Substitutions in a minibinder against an OmpR/PhoB-type domain

The target is an OmpR/PhoB-type domain-containing protein from Streptomycetaceae: MEQENAAGARPVDEQAGADWIRRHLGVVLEPQGSLTAFDGRLVIDLDTQVVTVDGREVRLHRSDVKLLRGLIELGEGVHAPDRILWKVYDASLHPHELRYPMALLRAKLGESDWIVRTEEGRYGLRPPELP

The starting binder has 73 residues: MRMTRKTLRKLIRLLREAKRIGFSMEEAKKFFASLGASDEILGIVEVYFDVDDDNDEELERFLARHYGIEDDD

The predicted pose of the binder on its target:
Amino acid sequence: MEQENAAGARPVDEQAGADWIRRHLGVVLEPQGSLTAFDGRLVIDLDTQVVTVDGREVRLHRSDVKLLRGLIELGEGVHAPDRILWKVYDASLHPHELRYPMALLRAKLGESDWIVRTEEGRYGLRPPELP
Amino acid sequence: MRMTRKTLRKLIRLLREAKRIGFSMEEAKKFFASLGASDEILGIVEVYFDVDDDNDEELERFLARHYGIEDDD
Repeated sequence: MEQENAAGARPVDEQAGADWIRRHLGVVLEPQGSLTAFDGRLVIDLDTQVVTVDGREVRLHRSDVKLLRGLIELGEGVHAPDRILWKVYDASLHPHELRYPMALLRAKLGESDWIVRTEEGRYGLRPPELP
Repeated sequence: MRMTRKTLRKLIRLLREAKRIGFSMEEAKKFFASLGASDEILGIVEVYFDVDDDNDEELERFLARHYGIEDDD
């Protein structure tokens, strides 16, 4: 895959040290930086657990962040409750138990309605339409 | 985090009554917002109307665990 020149802004001398350092400072030299999804519309700072939705910080408890992170890591589309329970809660919980944490996360992510639930009870992230 | 278990129970009962008399989720959110409800309270309002499964006791337990609400009420 062709890499862009470092963040669209190129230092004068990018071929060795400067470009390499800039590309890797946020990833290699620090503990996990951020988990991003949907072209940066969802961002989780993995060190602080601060979540940003469309550039706006949202207040989430640790359990909310754990669920959101799990949904991002599962990938696009909707997922069966068992798949989510396995990913986030170690498959020890009843599938019906997802309804409350999902509804709460959905409410906390704001009016943008990021959590979709199908009639069959599958859940996923859906980037809402930008205004 | 200052909400007691008894206050949470009262909130859920009030939400049940609001739904019974015909409030929509949006009407309930606006009502509680006009009373100065925190974002936490408004989230609980939304969950109650969103899940809509008449399992108030299970919802209370989930919320108490999620927000660390004490049981010694």

The site is mostly helical. The target offers a largely nonpolar patch of Tyr100, Pro101, Ala103, Leu104 and Ala107, bordered by the basic Arg99, Arg106 and Lys108, with Ser63, Asp64 and the loop residue His61 at one edge. The binder meets it with its third and fourth helices and the loop between them. Binder Val47, Val51, Leu59 and Phe62 cover the patch, Asp50 pairs with target Arg106, and binder His66 reaches the His61 edge. All structures and effects on binding described here come from computational prediction, and none is measured.

The first design changes binder Glu58 to Gly in the fourth helix, and the prediction is essentially unchanged. Glu58 forms a salt bridge with target Arg99 and lies against Tyr100, whereas glycine only grazes Tyr100. The bridge seems dispensable, perhaps because binder Asp53 also pairs with Arg99. The starting design stays the best design so far.

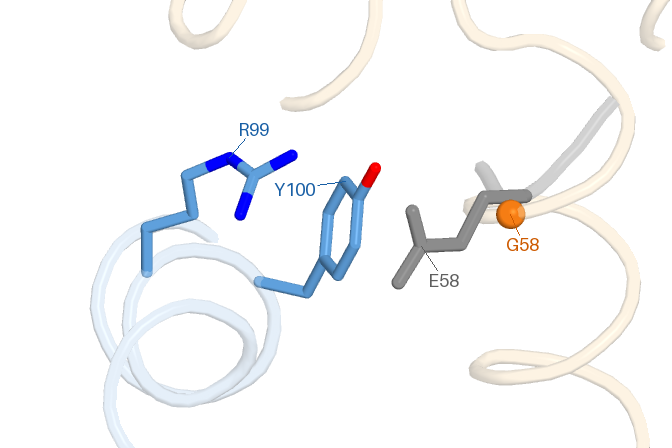
Binder Glu58 to Gly near target Arg99 and Tyr100, with the old side chain in gray, the new one in orange and the target's residues in blue. Only one of the repeated predictions is pictured each time, with dashes for its possible hydrogen bonds; the text follows the consensus of the predictions, so the two can differ.

Changing Glu26 to Ala in the second helix and Asn55 to Asp in the loop gives a design that comes out ahead in the prediction. Position 26 has no lasting contact with the target in either form. Asp55 keeps the backbone hydrogen bond to target Tyr100 and adds a salt bridge to Arg99. A negative charge of the same size beside an arginine is a plausible source of the gain, though the substitutions are not tested separately. Both are carried forward.

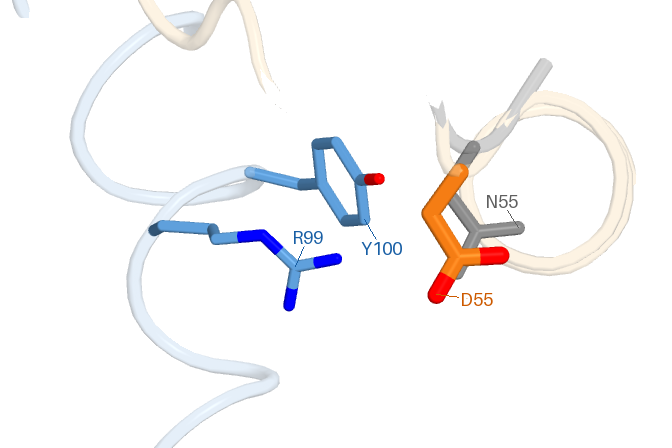
Binder Asn55 to Asp, with target Arg99 and Tyr100.

Next, loop Asp54 to Glu is combined with Glu58 to Gly, and the modelled interface improves. Neither residue at 54 holds a contact with the target. In the preceding design, Glu58 bridges to target Arg99 but also sits near the like charge of target Glu97. Glycine may relieve that repulsion while binder Asp53 and Asp55 serve Arg99. Since it was neutral alone in the starting design, the credit remains with the pair, and this becomes the best design so far.

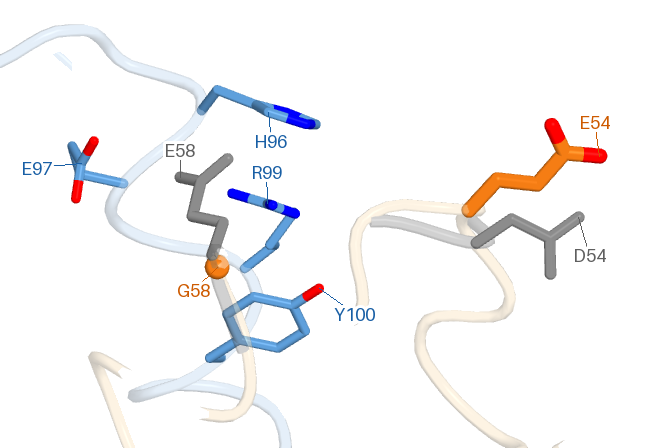
Binder Glu58 to Gly and Asp54 to Glu, with target His96, Glu97, Arg99 and Tyr100.

Asp50 to Glu in the third helix, together with Gly58 to Ser, is predicted to diminish binding sharply. Glu50 retains the salt bridge to target Arg106 and also touches Ala103, while Ser58 rests against Tyr100. Elsewhere, binder Glu40 gains a bridge to target Lys108, and binder His66 loses its hydrogen bond to Ser63. These shifts do not clearly explain so large a drop. Neither substitution is kept.

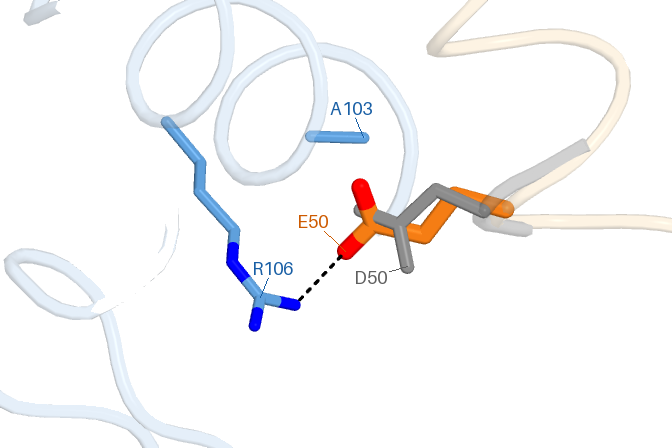
Binder Asp50 to Glu, with target Ala103 and Arg106.

With Ser24 to Thr and Asp55 to Pro, both in loops, the design falls far behind in the prediction, and the binder cannot be placed reliably on the target. Ser24 makes no regular target contact, whereas Asp55 engages Arg99 and Tyr100. Proline has no charge and restricts the backbone, which makes it the likelier cause.

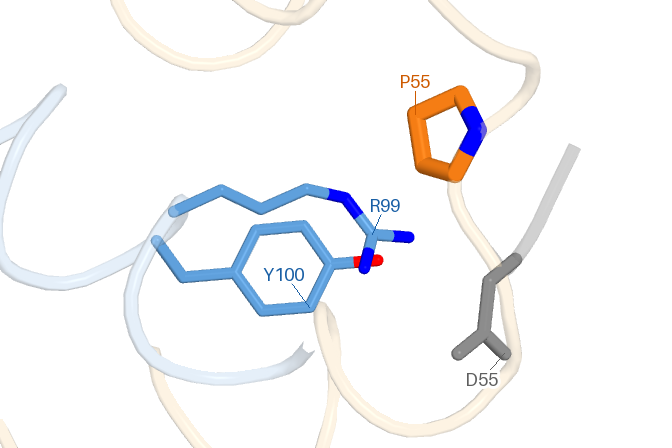
Binder Asp55 to Pro, with target Arg99 and Tyr100.

The following design changes Val47 to Ile in the third helix and Tyr67 to Phe in the fourth. The modelled interface deteriorates severely, leaving no dependable arrangement of the two proteins. Val47 sits against target Ala103 and Leu104, where an extra carbon may not fit. Tyr67 lies on target His61, and phenylalanine removes its hydroxyl. Either conservative substitution could be responsible.

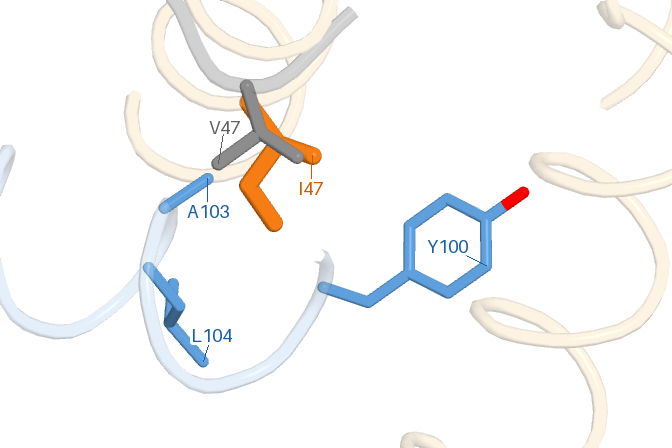
Binder Val47 to Ile, with target Tyr100, Ala103 and Leu104.

His66 to Ser, alone in the fourth helix, is predicted to diminish binding greatly, and the binder's position becomes uncertain. The histidine contacts target His61 and Leu104 and forms hydrogen bonds with Ser63 and Lys108. Serine can hydrogen bond too, but it probably lacks the reach and the ring surface to join the polar edge to the nonpolar patch.

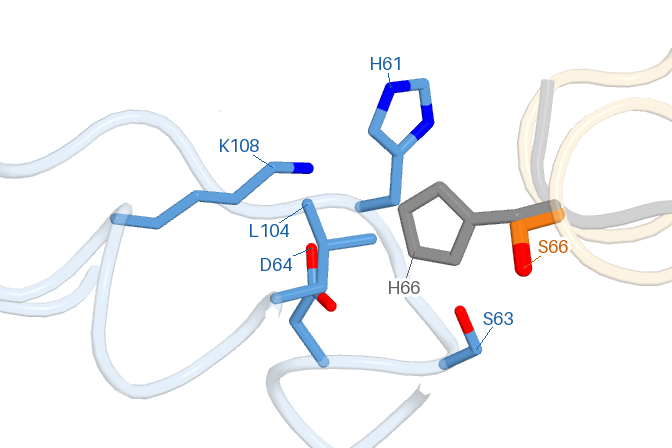
Binder His66 to Ser, with target His61, Ser63, Asp64, Leu104 and Lys108.

Asp55 to Pro returns alongside Phe32 to Tyr in the second helix, and this design comes out far behind in the prediction. Position 32 stays clear of the target. Pro55 leans on target Tyr100 but loses the backbone hydrogen bond and the bridge to Arg99. Its neighbours find other partners: binder Asp52 with target Arg117, Asp53 with His96 in place of Tyr100, and Asp56 with Arg99. Two poor results with different companion substitutions suggest that proline does not suit this position.

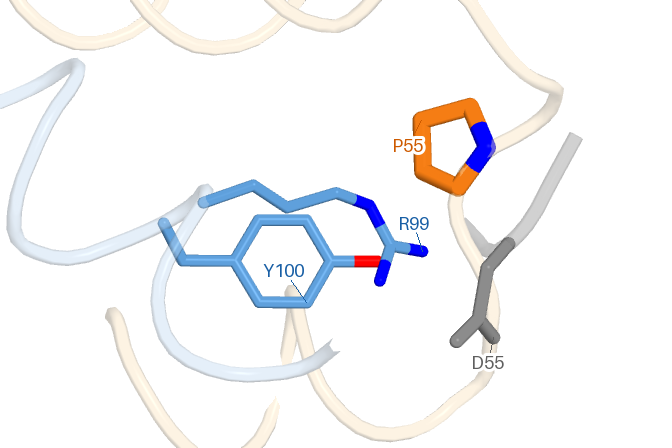
Binder Asp55 to Pro, with target Arg99 and Tyr100.

When loop Asp53 to Ser is paired with Leu59 to Lys in the fourth helix, the modelled interface deteriorates badly and no trustworthy complex emerges. Asp53 bridges to target Arg99 and hydrogen bonds to Tyr100, while Leu59 lies against Tyr100. The pair removes a complementary charge and puts a positive one at a nonpolar contact, and both could be costly.

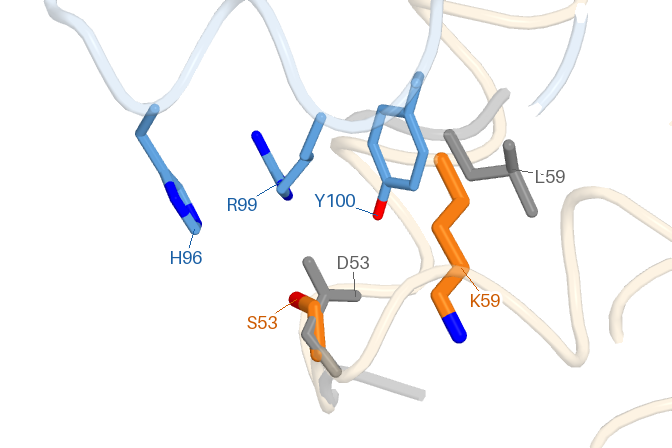
Binder Asp53 to Ser and Leu59 to Lys, laid onto the earlier design's pose, with target His96, Arg99 and Tyr100.

Glu40 to Tyr in the third helix, with Asp55 to Lys, puts the design well behind in the prediction, again without a reliable placement. Glu40 only brushes target His61. Lys55 turns the charge facing target Arg99 from negative to positive, so repulsion is a reasonable explanation, although Tyr40 may contribute.

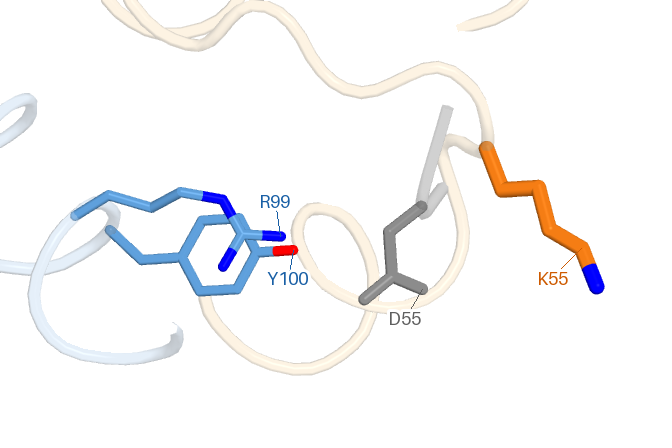
Binder Asp55 to Lys, with target Arg99 and Tyr100.

The single substitution Gly43 to Met, in the third helix, is predicted to diminish binding by a wide margin. Glycine makes only glancing contact with target Leu104 and Ala107, while methionine reaches onto Ala107 and Lys108. Added contact is evidently not enough, and the contacts do not account for the loss.

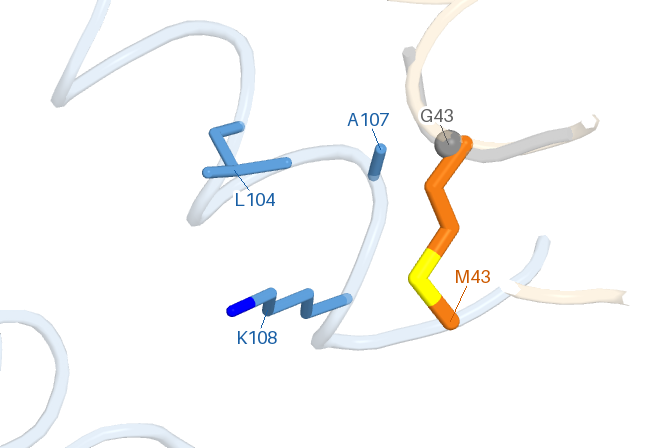
Binder Gly43 to Met, with target Leu104, Ala107 and Lys108.

With Gly43 to Leu and Leu59 to Phe, the modelled interface deteriorates markedly. Leu43 meets target Ala107 and Lys108 as methionine does, and Phe59 stays against Tyr100. The branched leucine or the larger ring might fit poorly, but their effects cannot be separated.

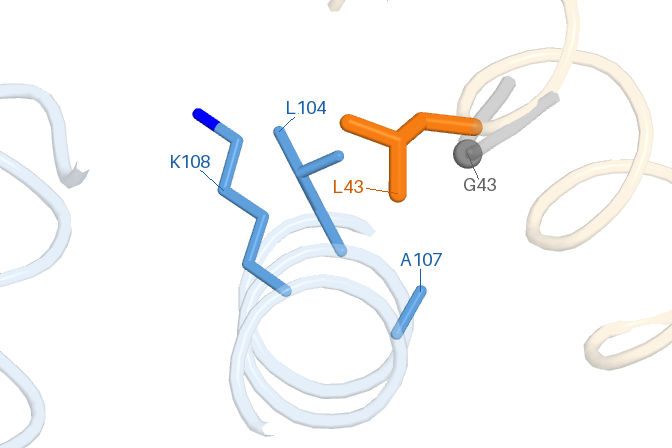
Binder Gly43 to Leu, with target Leu104, Ala107 and Lys108.

Gly43 to Tyr, on its own, is predicted to boost binding. Tyrosine lies on target Ala107 and Lys108, the same partners that methionine and leucine reach, so the contacts alone do not explain the difference. A flat ring with a polar tip may suit a surface formed by an alanine and a lysine better than an aliphatic chain does. Tyr43 is carried forward in the best design so far.

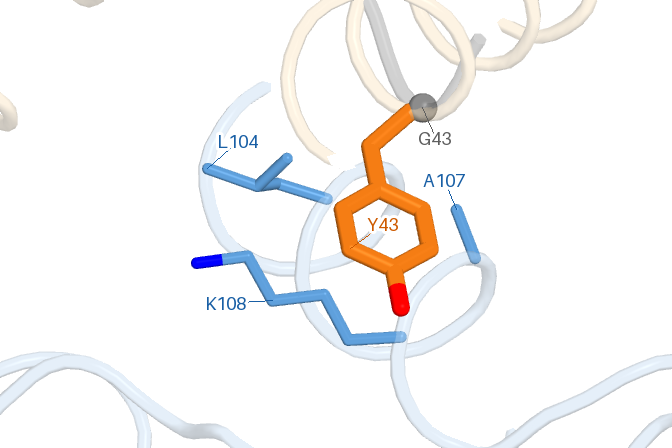
Binder Gly43 to Tyr, with target Leu104, Ala107 and Lys108.

A design with Glu46 to Ile in the third helix and Asp53 to Tyr comes out a long way behind in the prediction. Ile46 touches target Ala107 just as glutamate does. Tyr53 still lies along target Arg99 but cannot form the salt bridge. Binder His66 also loses its hydrogen bond to target Ser63, and binder Asp50 leaves Ala103. The missing charge at 53 is a likely factor, though it is not isolated here.

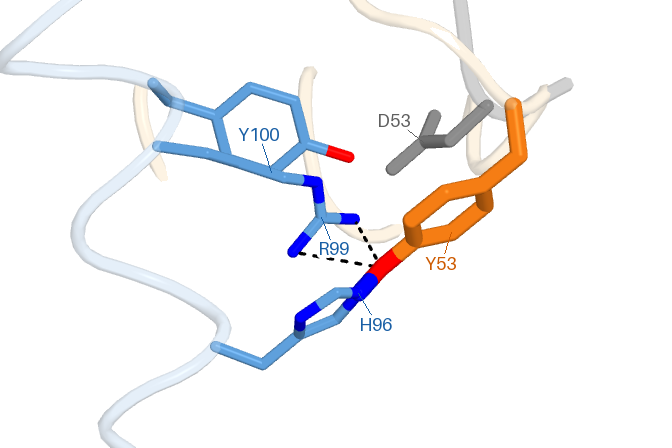
Binder Asp53 to Tyr, with target His96, Arg99 and Tyr100.

Val51 to Leu in the third helix and Gly58 to Trp are together predicted to diminish binding substantially. Leu51 adds target Ala103 to its contacts with Arg99 and Tyr100, and Trp58 spreads over His94, His96, Glu97 and Tyr100. Binder Arg65 gains a bridge to target Glu97, but binder His66 loses its hold on His61, and binder Glu40 approaches the like charge of target Asp64. The added bulk may push the binder out of its earlier fit.

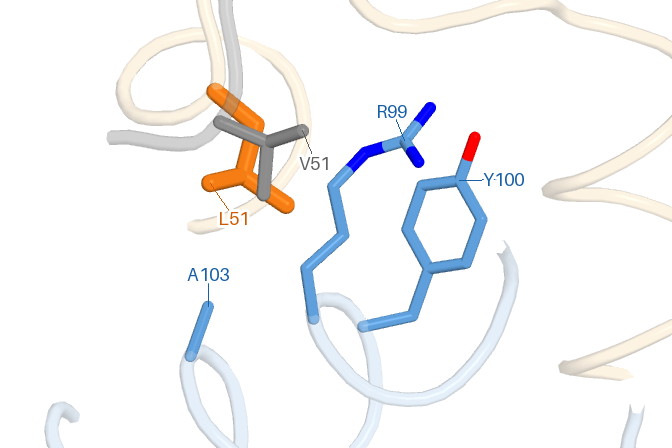
Binder Val51 to Leu, with target Arg99, Tyr100 and Ala103.

For Asp53 to Lys alone, the modelled interface deteriorates steeply. The aspartate rests on target Arg99 and forms a salt bridge with it, whereas lysine merely skims His96 and Arg99. Together with the serine and tyrosine designs, this points to a need for negative charge at position 53.

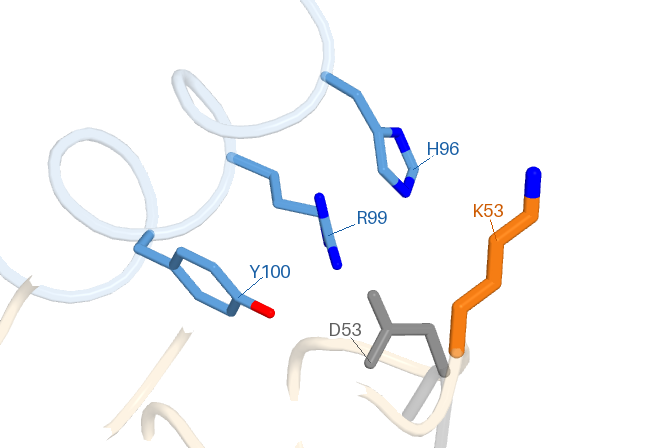
Binder Asp53 to Lys, with target His96, Arg99 and Tyr100.

The best design overall carries Glu26 to Ala, Gly43 to Tyr, Asp54 to Glu, Asn55 to Asp and Glu58 to Gly. It comes out far ahead of the start in the prediction, with a confidently modelled interface.

Its sequence is: MRMTRKTLRKLIRLLREAKRIGFSMAEAKKFFASLGASDEILYIVEVYFDVDDEDDEGLERFLARHYGIEDDD

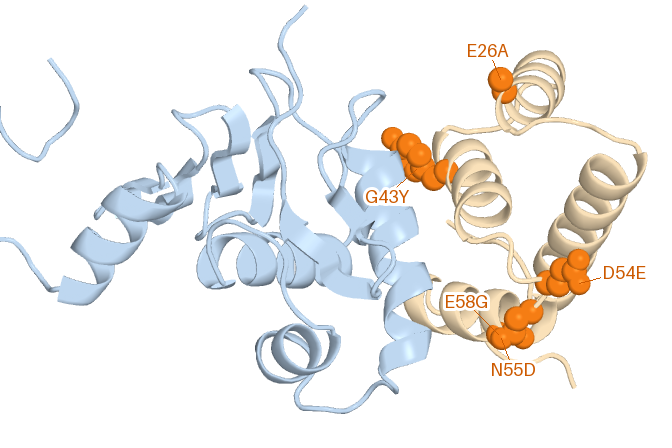
The final complex, with the target in pale blue, the binder in pale orange and the side chains that differ from the start as orange spheres.

Against this target, the predictions favor a close nonpolar fit surrounded by acidic residues. Binder Val47, Val51, Leu59 and Phe62 cover target Tyr100, Pro101, Ala103 and Leu104. Binder Asp53 and Asp55 pair with target Arg99, Asp50 with Arg106 and, in the final design, Glu40 with Lys108. The predictions also favor histidine at binder position 66, against target His61, Ser63 and Leu104, and tyrosine at 43, over Ala107 and Lys108. Position 58 needs no side chain.

They disfavor lysine facing Arg99, proline at 55, serine at 66 and methionine at 43. Designs with leucine at 43 or larger residues at 47, 50, 51 or 59 also fare poorly, but each has a second substitution, so those cautions are less certain. More contact does not by itself improve predicted binding.